A nanobody against an Imm33-like protein, change by change

Our target is an Imm33-like domain-containing protein from Chromobacterium: MQNSQEQIEICQKYSSEIIAPDDGEMIAIALETIGQLPIRGIRTFKQDGDNISWFFYCGDFSEAPDFFKPMHLSHLNEYLPEVMKYLCLEPGYKFMVDPYGFEDVWKEI

Our starting binder is this nanobody: QLQLVESGGGLVQAGGSMRLSCAASRNVEYIHMGWHRQAPGKQRELVAKIRGESTNYADSVKGRFTISRDNTKNTVYLQMNSLKVEDTAVYYCAAEISIFEGPYWGQGTQVTVSS

A model of the two together, with the target as the first chain:
Amino acid sequence: MQNSQEQIEICQKYSSEIIAPDDGEMIAIALETIGQLPIRGIRTFKQDGDNISWFFYCGDFSEAPDFFKPMHLSHLNEYLPEVMKYLCLEPGYKFMVDPYGFEDVWKEI
Amino acid sequence: QLQLVESGGGLVQAGGSMRLSCAASRNVEYIHMGWHRQAPGKQRELVAKIRGESTNYADSVKGRFTISRDNTKNTVYLQMNSLKVEDTAVYYCAAEISIFEGPYWGQGTQVTVSS
């Protein structure tokens, strides 16, 4: 069971609407970066035909074409349990966290 | 395109203070600037971050460290007070122009806190 109460609390803390990902939505994840720090998430606005709004990576960004891999949202908890509490942040939100107490959540749009 | 040069590190007694500087090759007022550190045998961890007027800190340094910026000098500072032995690390300045670009890293400056 996902932490739906924690998701609500995070949205309230950062003044976000509570916007769950759509049914059947995929996420993009840089699988080869898992284990590096910090953990980063970006929720983009979907364009017509897109099925991905959330992007996750750890450490440094790479422009390599295969950096991000699509993944069904139902598998995300197995790879990055630390990000599950942020999933209902509305599009435009970004975050950067680590297990040592650093948390930065913001929206620039 | 963006060069970062850290300075100000060295040896300090526990309980002491030290100020690190990160000189940037261009204006950084609205760039996400941060200080990271890497202790021997550990992963690099984020210590402090500044963007515009917003600052964020790791729990381990809250109340002891302050990040600030002087836009006329394109320089970001980390004021470190009440230093502890566990603060010993190489400190790196980082700049992120966007979450999909970077980060750009300086070469690091050693901070050693002796008991």
């Amino acid at each position: 069971m996902q932490n739906s109460q924690e998701q609500i609390e995070i949205c309230q803390k950062y003044s976000s609407e509570i916007i769950a990902p759509d049914d059947g939505e995929m996420i993009a994840i840089a699988l080869e970066t898992i284990g590096q720090l910090p953990i980063r998430g970006i929720r983009t606005f979907k364009q017509d035909g897109d099925n991905i709004s959330w992007f996750f990576y750890c450490g440094d960004f790479s422009e390599a074409p295969d950096f991000f891999k699509p993944m069904h949202l139902s598998h995300l908890n197995e790879y990055l349990p630390e990000v599950m509490k942020y999933l209902c942040l509305e599009p435009g939100y970004k975050f950067m966290v680590d297990p040592y107490g650093f948390e930065d959540v913001w929206k620039e749009i | 395109q963006l060069q970062l040069v850290e300075s100000g590190g060295g040896l300090v007694q526990a309980g002491g203070s030290m100020r690190l500087s990160c000189a940037a090759s261009r204006n950084v007022e609205y760039i996400h600037m941060g200080w990271h550190r890497q202790a021997p045998g550990k992963q690099r961890e984020l210590v402090a971050k500044i963007r515009g007027e917003s600052t964020n800190y790791a729990d381990s340094v809250k109340g002891r460290f302050t990040i600030s910026r002087d836009n006329t000098k394109n320089t970001v500072y980390l004021q470190m007070n009440s230093l502890k032995v566990e603060d010993t690390a190489v400190y790196y300045c980082a700049a992120e122009i966007s979450i999909f670009e970077g980060p750009y890293w300086g070469q690091g400056t050693q901070v050693t806190v002796s008991s």

Every structure and binding effect here is computed, and none is measured. Numbering runs sequentially along each chain, without an antibody scheme.

The site is a set of strands edged by loops. The target offers hydrophobic side chains there, including Ile42, Phe61, Phe102 and Trp106, among charged ones such as Arg40, Asp60 and Asp104. The nanobody meets them with its framework and all three binding loops, CDR1 to CDR3. Each step alters the running best, initially our starting design.

We begin with K49R in CDR2 and P103I in CDR3. Predicted engagement of the target stays about the same, so we keep the starting design. Arg49 preserves the salt bridge to the target's Asp104 but brings its positive charge near the target's Arg40, while Ile103 gives up the proline's contact with the target's Asp60.

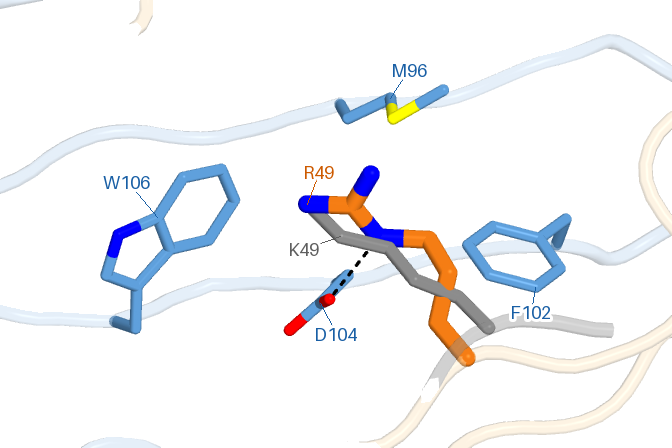
K49R, with the old side chain gray, the new one orange, and target residues Met96, Phe102, Asp104 and Trp106 blue. The close-ups each come from a single predicted structure, whose polar contacts are dashed; a bond that most other predictions lack is treated as absent in the text.

Next is N56W in CDR2, which in the calculation appears to compromise binding severely. The asparagine rests against the target's Phe102 and Asp104. With tryptophan the nanobody cannot be placed reliably, perhaps because the large ring lacks room.

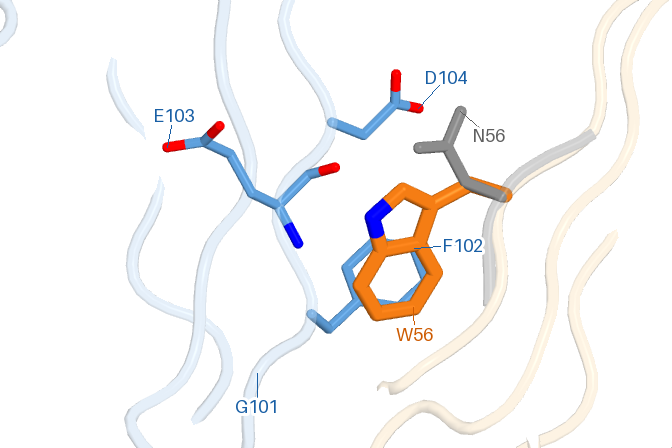
N56W laid onto the earlier pose, beside target residues Gly101, Phe102, Glu103 and Asp104.

After G102P in CDR3, the predicted affinity is higher. Glycine makes a backbone hydrogen bond with the target's Phe61, whereas proline lays its ring against Phe61 and Glu63 and may also stiffen the loop. Elsewhere, the binder's Arg44 gains a salt bridge to the target's Asp60. This becomes the running best.

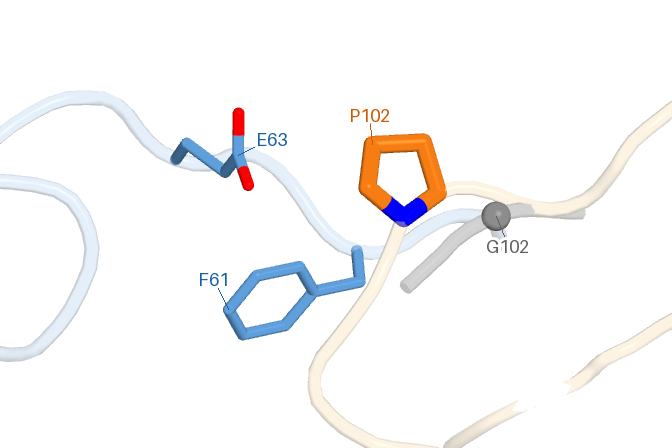
G102P with target residues Phe61 and Glu63.

On this prediction, I99W with F100I in CDR3 would make binding much weaker. Beforehand, Ile99 contacts the target's Ile42, Tyr57, Lys94 and Trp106, and Phe100 sits among the target's Phe55, Phe61 and Phe68. Afterwards there is no dependable pose. The pair probably fits this hydrophobic patch poorly, though we cannot apportion the blame.

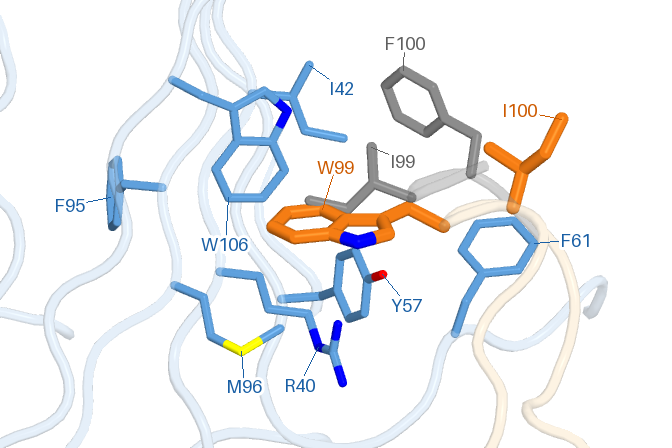
I99W and F100I with target residues including Ile42, Tyr57, Phe61 and Trp106.

With R51W in CDR2, modelled engagement wanes. Arg51 forms a salt bridge with the target's Asp104 and lies against its Trp106. Tryptophan cannot supply that charge, a plausible cost, although the variant's placement is uncertain.

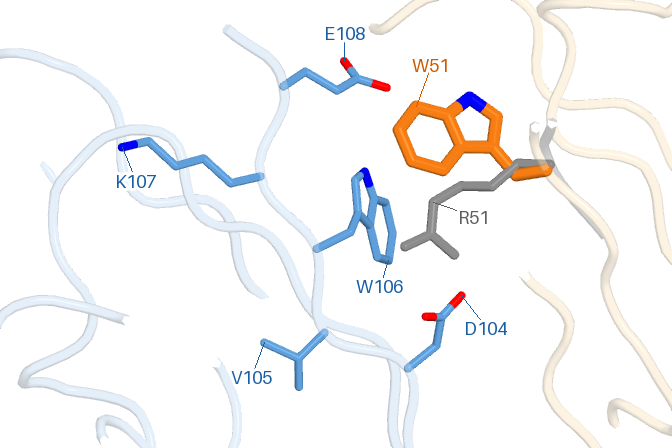
R51W laid onto the earlier pose, near target residues Asp104, Trp106 and Glu108.

R51K, as computed, appears to compromise binding. Lysine keeps the charge but pairs with the target's Glu108, leaving both Asp104 and Trp106. This suggests that arginine's reach and flat, hydrogen-bonding tip matter beyond charge alone.

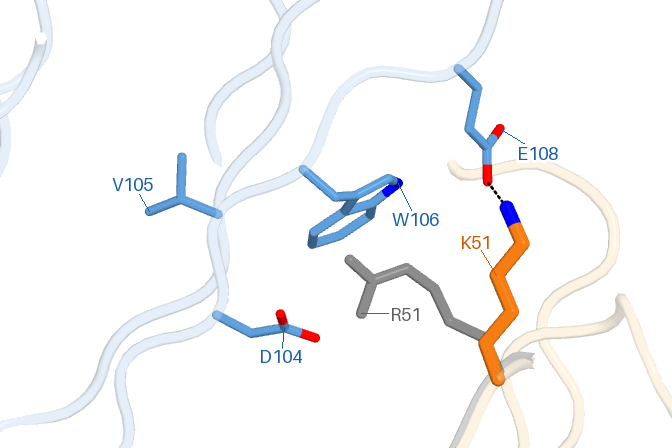
R51K with target residues Asp104, Val105, Trp106 and Glu108.

After R51I together with I99Y, the expected affinity is lower. Isoleucine cannot form the salt bridge to the target's Asp104, and tyrosine puts a ring and a hydroxyl where Ile99 meets the target's Ile42 and Trp106. No trustworthy pose emerges, and the two effects remain entangled.

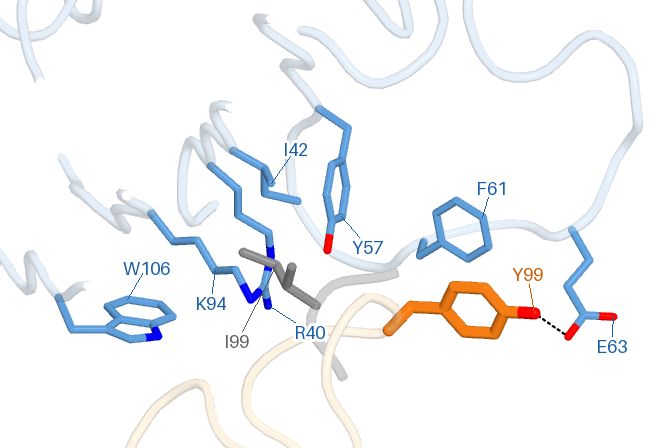
I99Y with target residues including Ile42, Tyr57, Lys94 and Trp106.

The next step is P102L, which on this prediction would make binding far weaker. Proline's fit against the target's Phe61 and Glu63 gives way to an unsettled complex. Since leucine is hydrophobic too, proline's advantage probably lies in its compact shape or its restraint of the backbone.

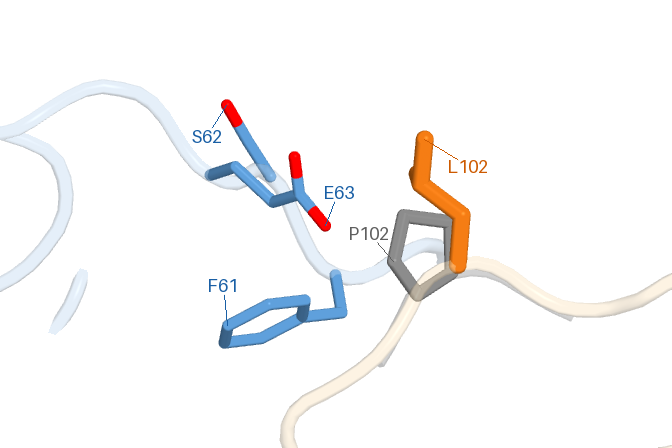
P102L with target residues Phe61, Ser62 and Glu63.

With I99L, predicted engagement intensifies, and we carry the change forward. Leucine still touches the target's Ile42, Lys94 and Trp106 and keeps the backbone hydrogen bond to its Tyr57, though it stops packing against that residue. The contacts do not explain the gain; moving the side chain's branch point may ease the fit.

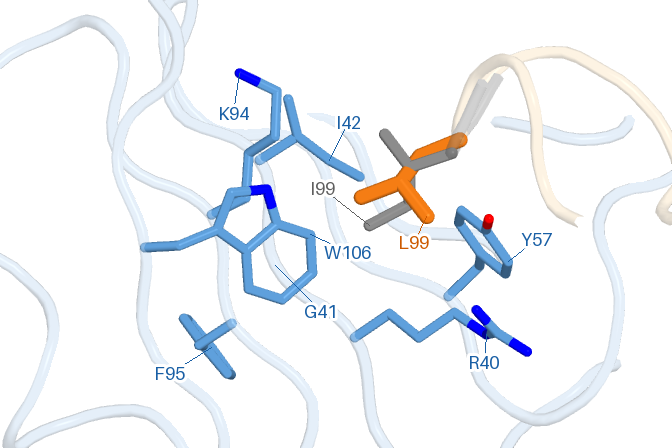
I99L with target residues including Ile42, Tyr57, Lys94 and Trp106.

Now take I31T in CDR1 with S54T in CDR2. In the model the pair appears to boost binding, and both join the running best. Neither position holds a steady contact with the target before or after. The effect may be indirect, since the binder's Trp105 now hydrogen-bonds to the target's Asp60, and Lys49 settles against the target's Phe102.

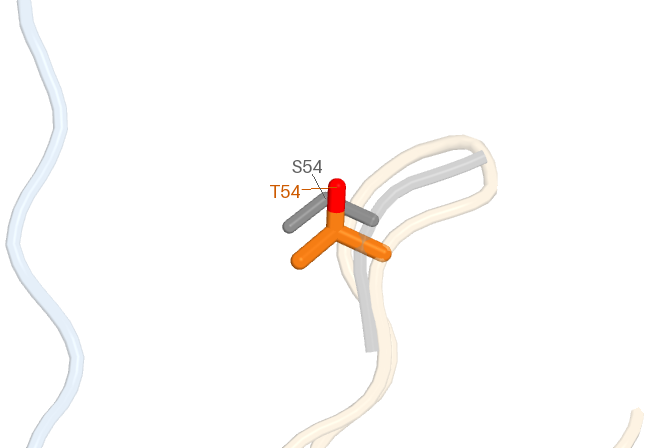
S54T, with no target residue near enough to draw.

After R51W on this updated background, the predicted affinity is much lower. Arginine's contacts with the target's Asp104 and Trp106 disappear, and the nanobody adopts a different pose in which the tryptophan only grazes the target's Asp60. Arg51 may therefore help set the binder's orientation.

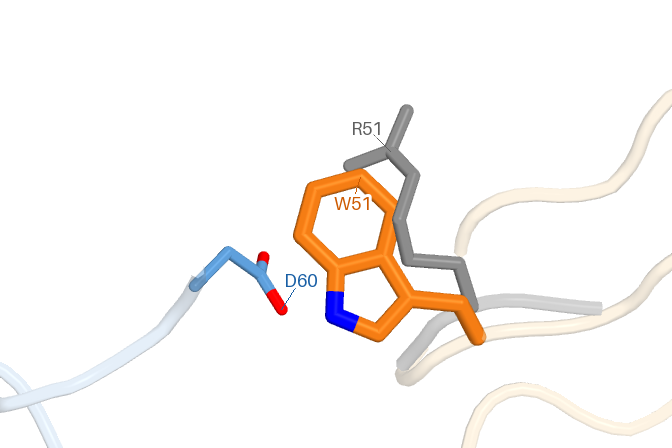
R51W near target residue Asp60, with the old binder laid onto the new pose.

On this prediction, Y57W in CDR2 with L99F in CDR3 would make binding stronger, and both are kept. The binder's residue 57 only brushes the target's Gly101 and Phe102 with either ring. Phe99 trades the target's Lys94 and Trp106 for Arg40, Gly41, Phe55 and Tyr57, retaining Ile42 and the backbone hydrogen bond. A flat ring may cover these strands better, but this step does not isolate it.

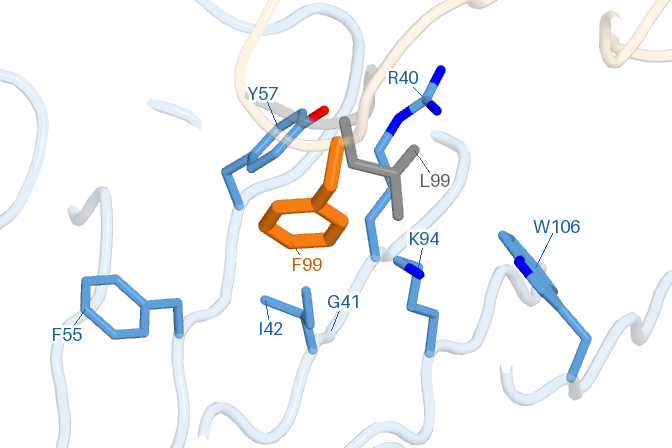
L99F with target residues including Arg40, Gly41, Ile42, Phe55 and Tyr57.

With F100M and P103N, computed engagement falls sharply. The pose changes: Met100 leaves the target's cluster of phenylalanines, touching its Thr44 and making a backbone hydrogen bond to its Lys94. Asn103 loses the proline's contact with the target's Asp60. Lost aromatic packing is a likely contributor, though either change could matter.

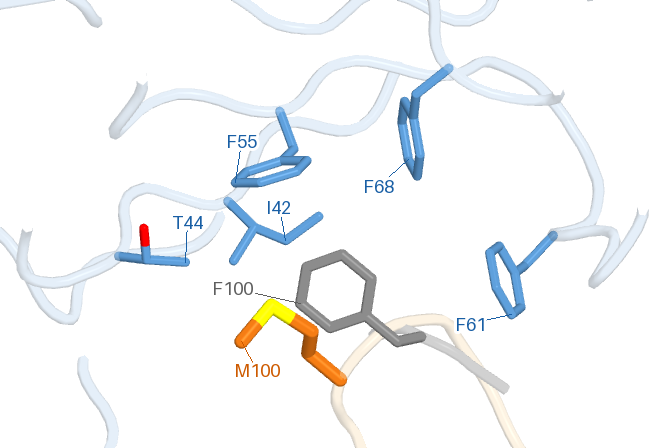
F100M with target residues Ile42, Thr44, Phe55, Phe61 and Phe68.

R51K, made on the current running best, appears to weaken predicted binding. By now the arginine also hydrogen-bonds to the backbone of the target's Val105, alongside its contacts with Asp104 and Trp106. Lysine finds no lasting partner at all.

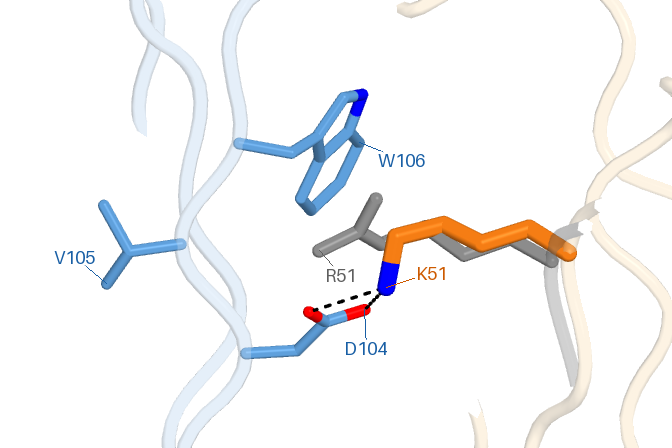
R51K with target residues Asp104, Val105 and Trp106.

After R51N with E96L in CDR3, the modelled affinity is far lower. The pair removes the charges behind the salt bridges from Arg51 to the target's Asp104 and from Glu96 to the target's Arg40. That may be why no convincing pose remains.

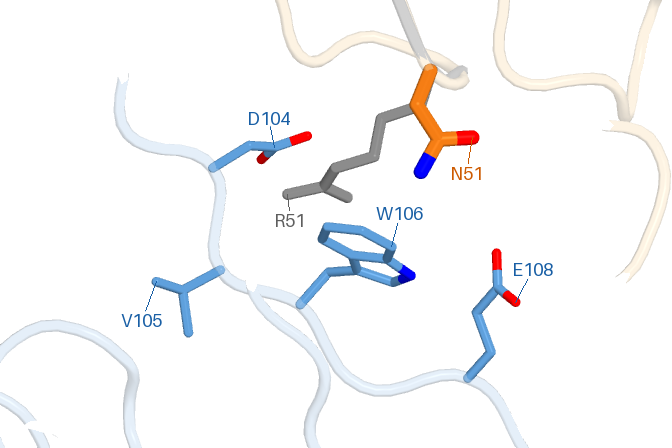
R51N laid onto the earlier pose, near target residues Asp104, Val105, Trp106 and Glu108.

E96D with E101Q, both in CDR3, would make binding weaker on this prediction. Asp96 still pairs with the target's Arg40, and residue 101 just skims the target's Phe61 either way. The contacts leave the loss unexplained, though a shorter reach or the missing charge could contribute.

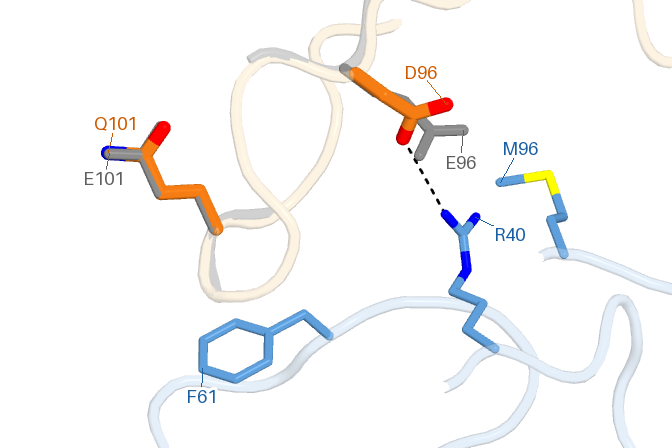
E96D and E101Q with target residues Arg40, Phe61 and Met96.

With W57M, predicted engagement wanes. Tryptophan lightly touches the target's Gly101 and Phe102, and methionine only Phe102. Nearby, the binder's Asp59 loses a backbone hydrogen bond with the target's Tyr100, so a ring at 57 may support its neighbours.

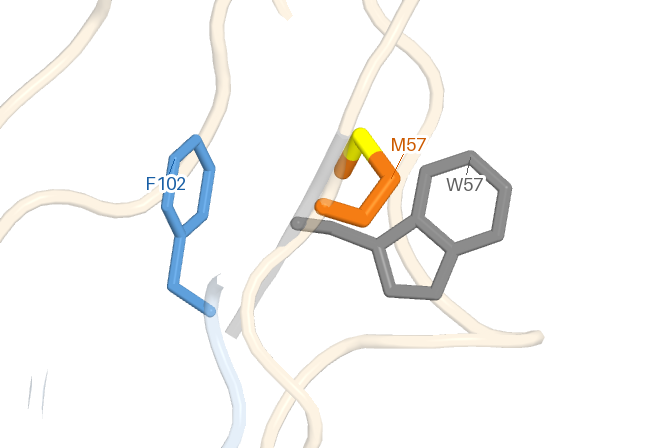
W57M with target residue Phe102.

R51K with F100I appears, in the calculation, to compromise binding badly. Arginine's hold on the target's Asp104 and Trp106, and phenylalanine's seat among the target's rings, give way to a complex with no reliable arrangement. R51K alone costs less, which suggests that losing the ring at 100 adds to the damage.

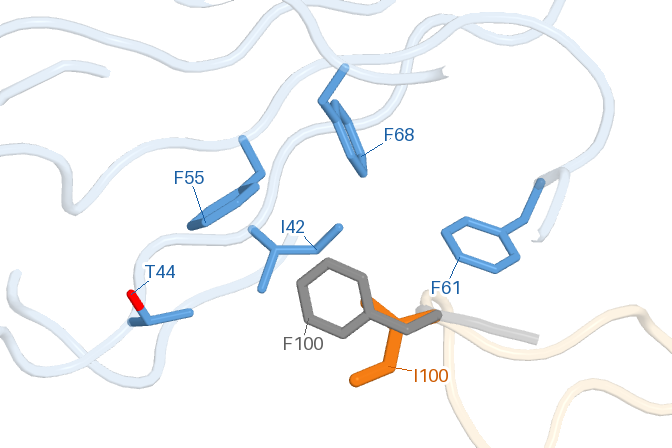
F100I with target residues Ile42, Thr44, Phe55, Phe61 and Phe68.

The best design overall carries I31T, S54T, Y57W, I99F (by way of leucine) and G102P. It is predicted to bind far better than the start, with a confidently modelled interface.

Here is its sequence: QLQLVESGGGLVQAGGSMRLSCAASRNVEYTHMGWHRQAPGKQRELVAKIRGETTNWADSVKGRFTISRDNTKNTVYLQMNSLKVEDTAVYYCAAEISFFEPPYWGQGTQVTVSS

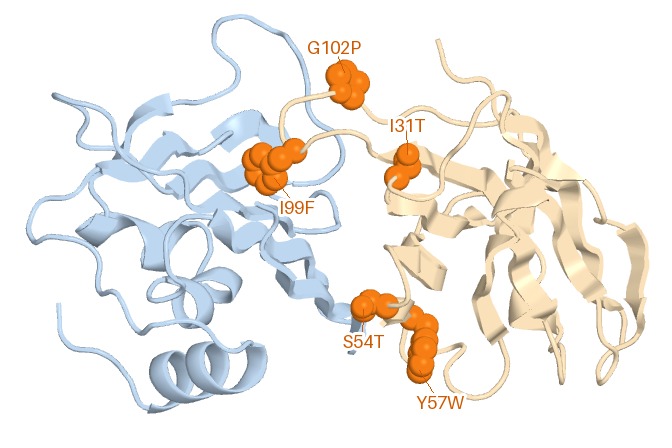
The final complex, with the target pale blue, the binder pale orange, and side chains that differ from the start as orange spheres.

So what does this target want? In CDR3, the predictions favor phenylalanines at 99 and 100 over the hydrophobic patch around the target's Ile42 and Phe55, proline at 102 against its Phe61, and glutamate at 96 facing its Arg40. The evidence for those phenylalanines and the glutamate comes from paired changes, so it is less direct.

In CDR2, they favor arginine at 51, which joins Lys49 at the target's Asp104 and also lies against its Trp106, along with asparagine at 56 and an aromatic ring at 57. Threonines at 31 and 54 are favored as a pair, apparently indirectly. The predictions argue against tryptophan at 56, leucine at 102, giving up the ring at 100, and replacing Arg51, even with lysine.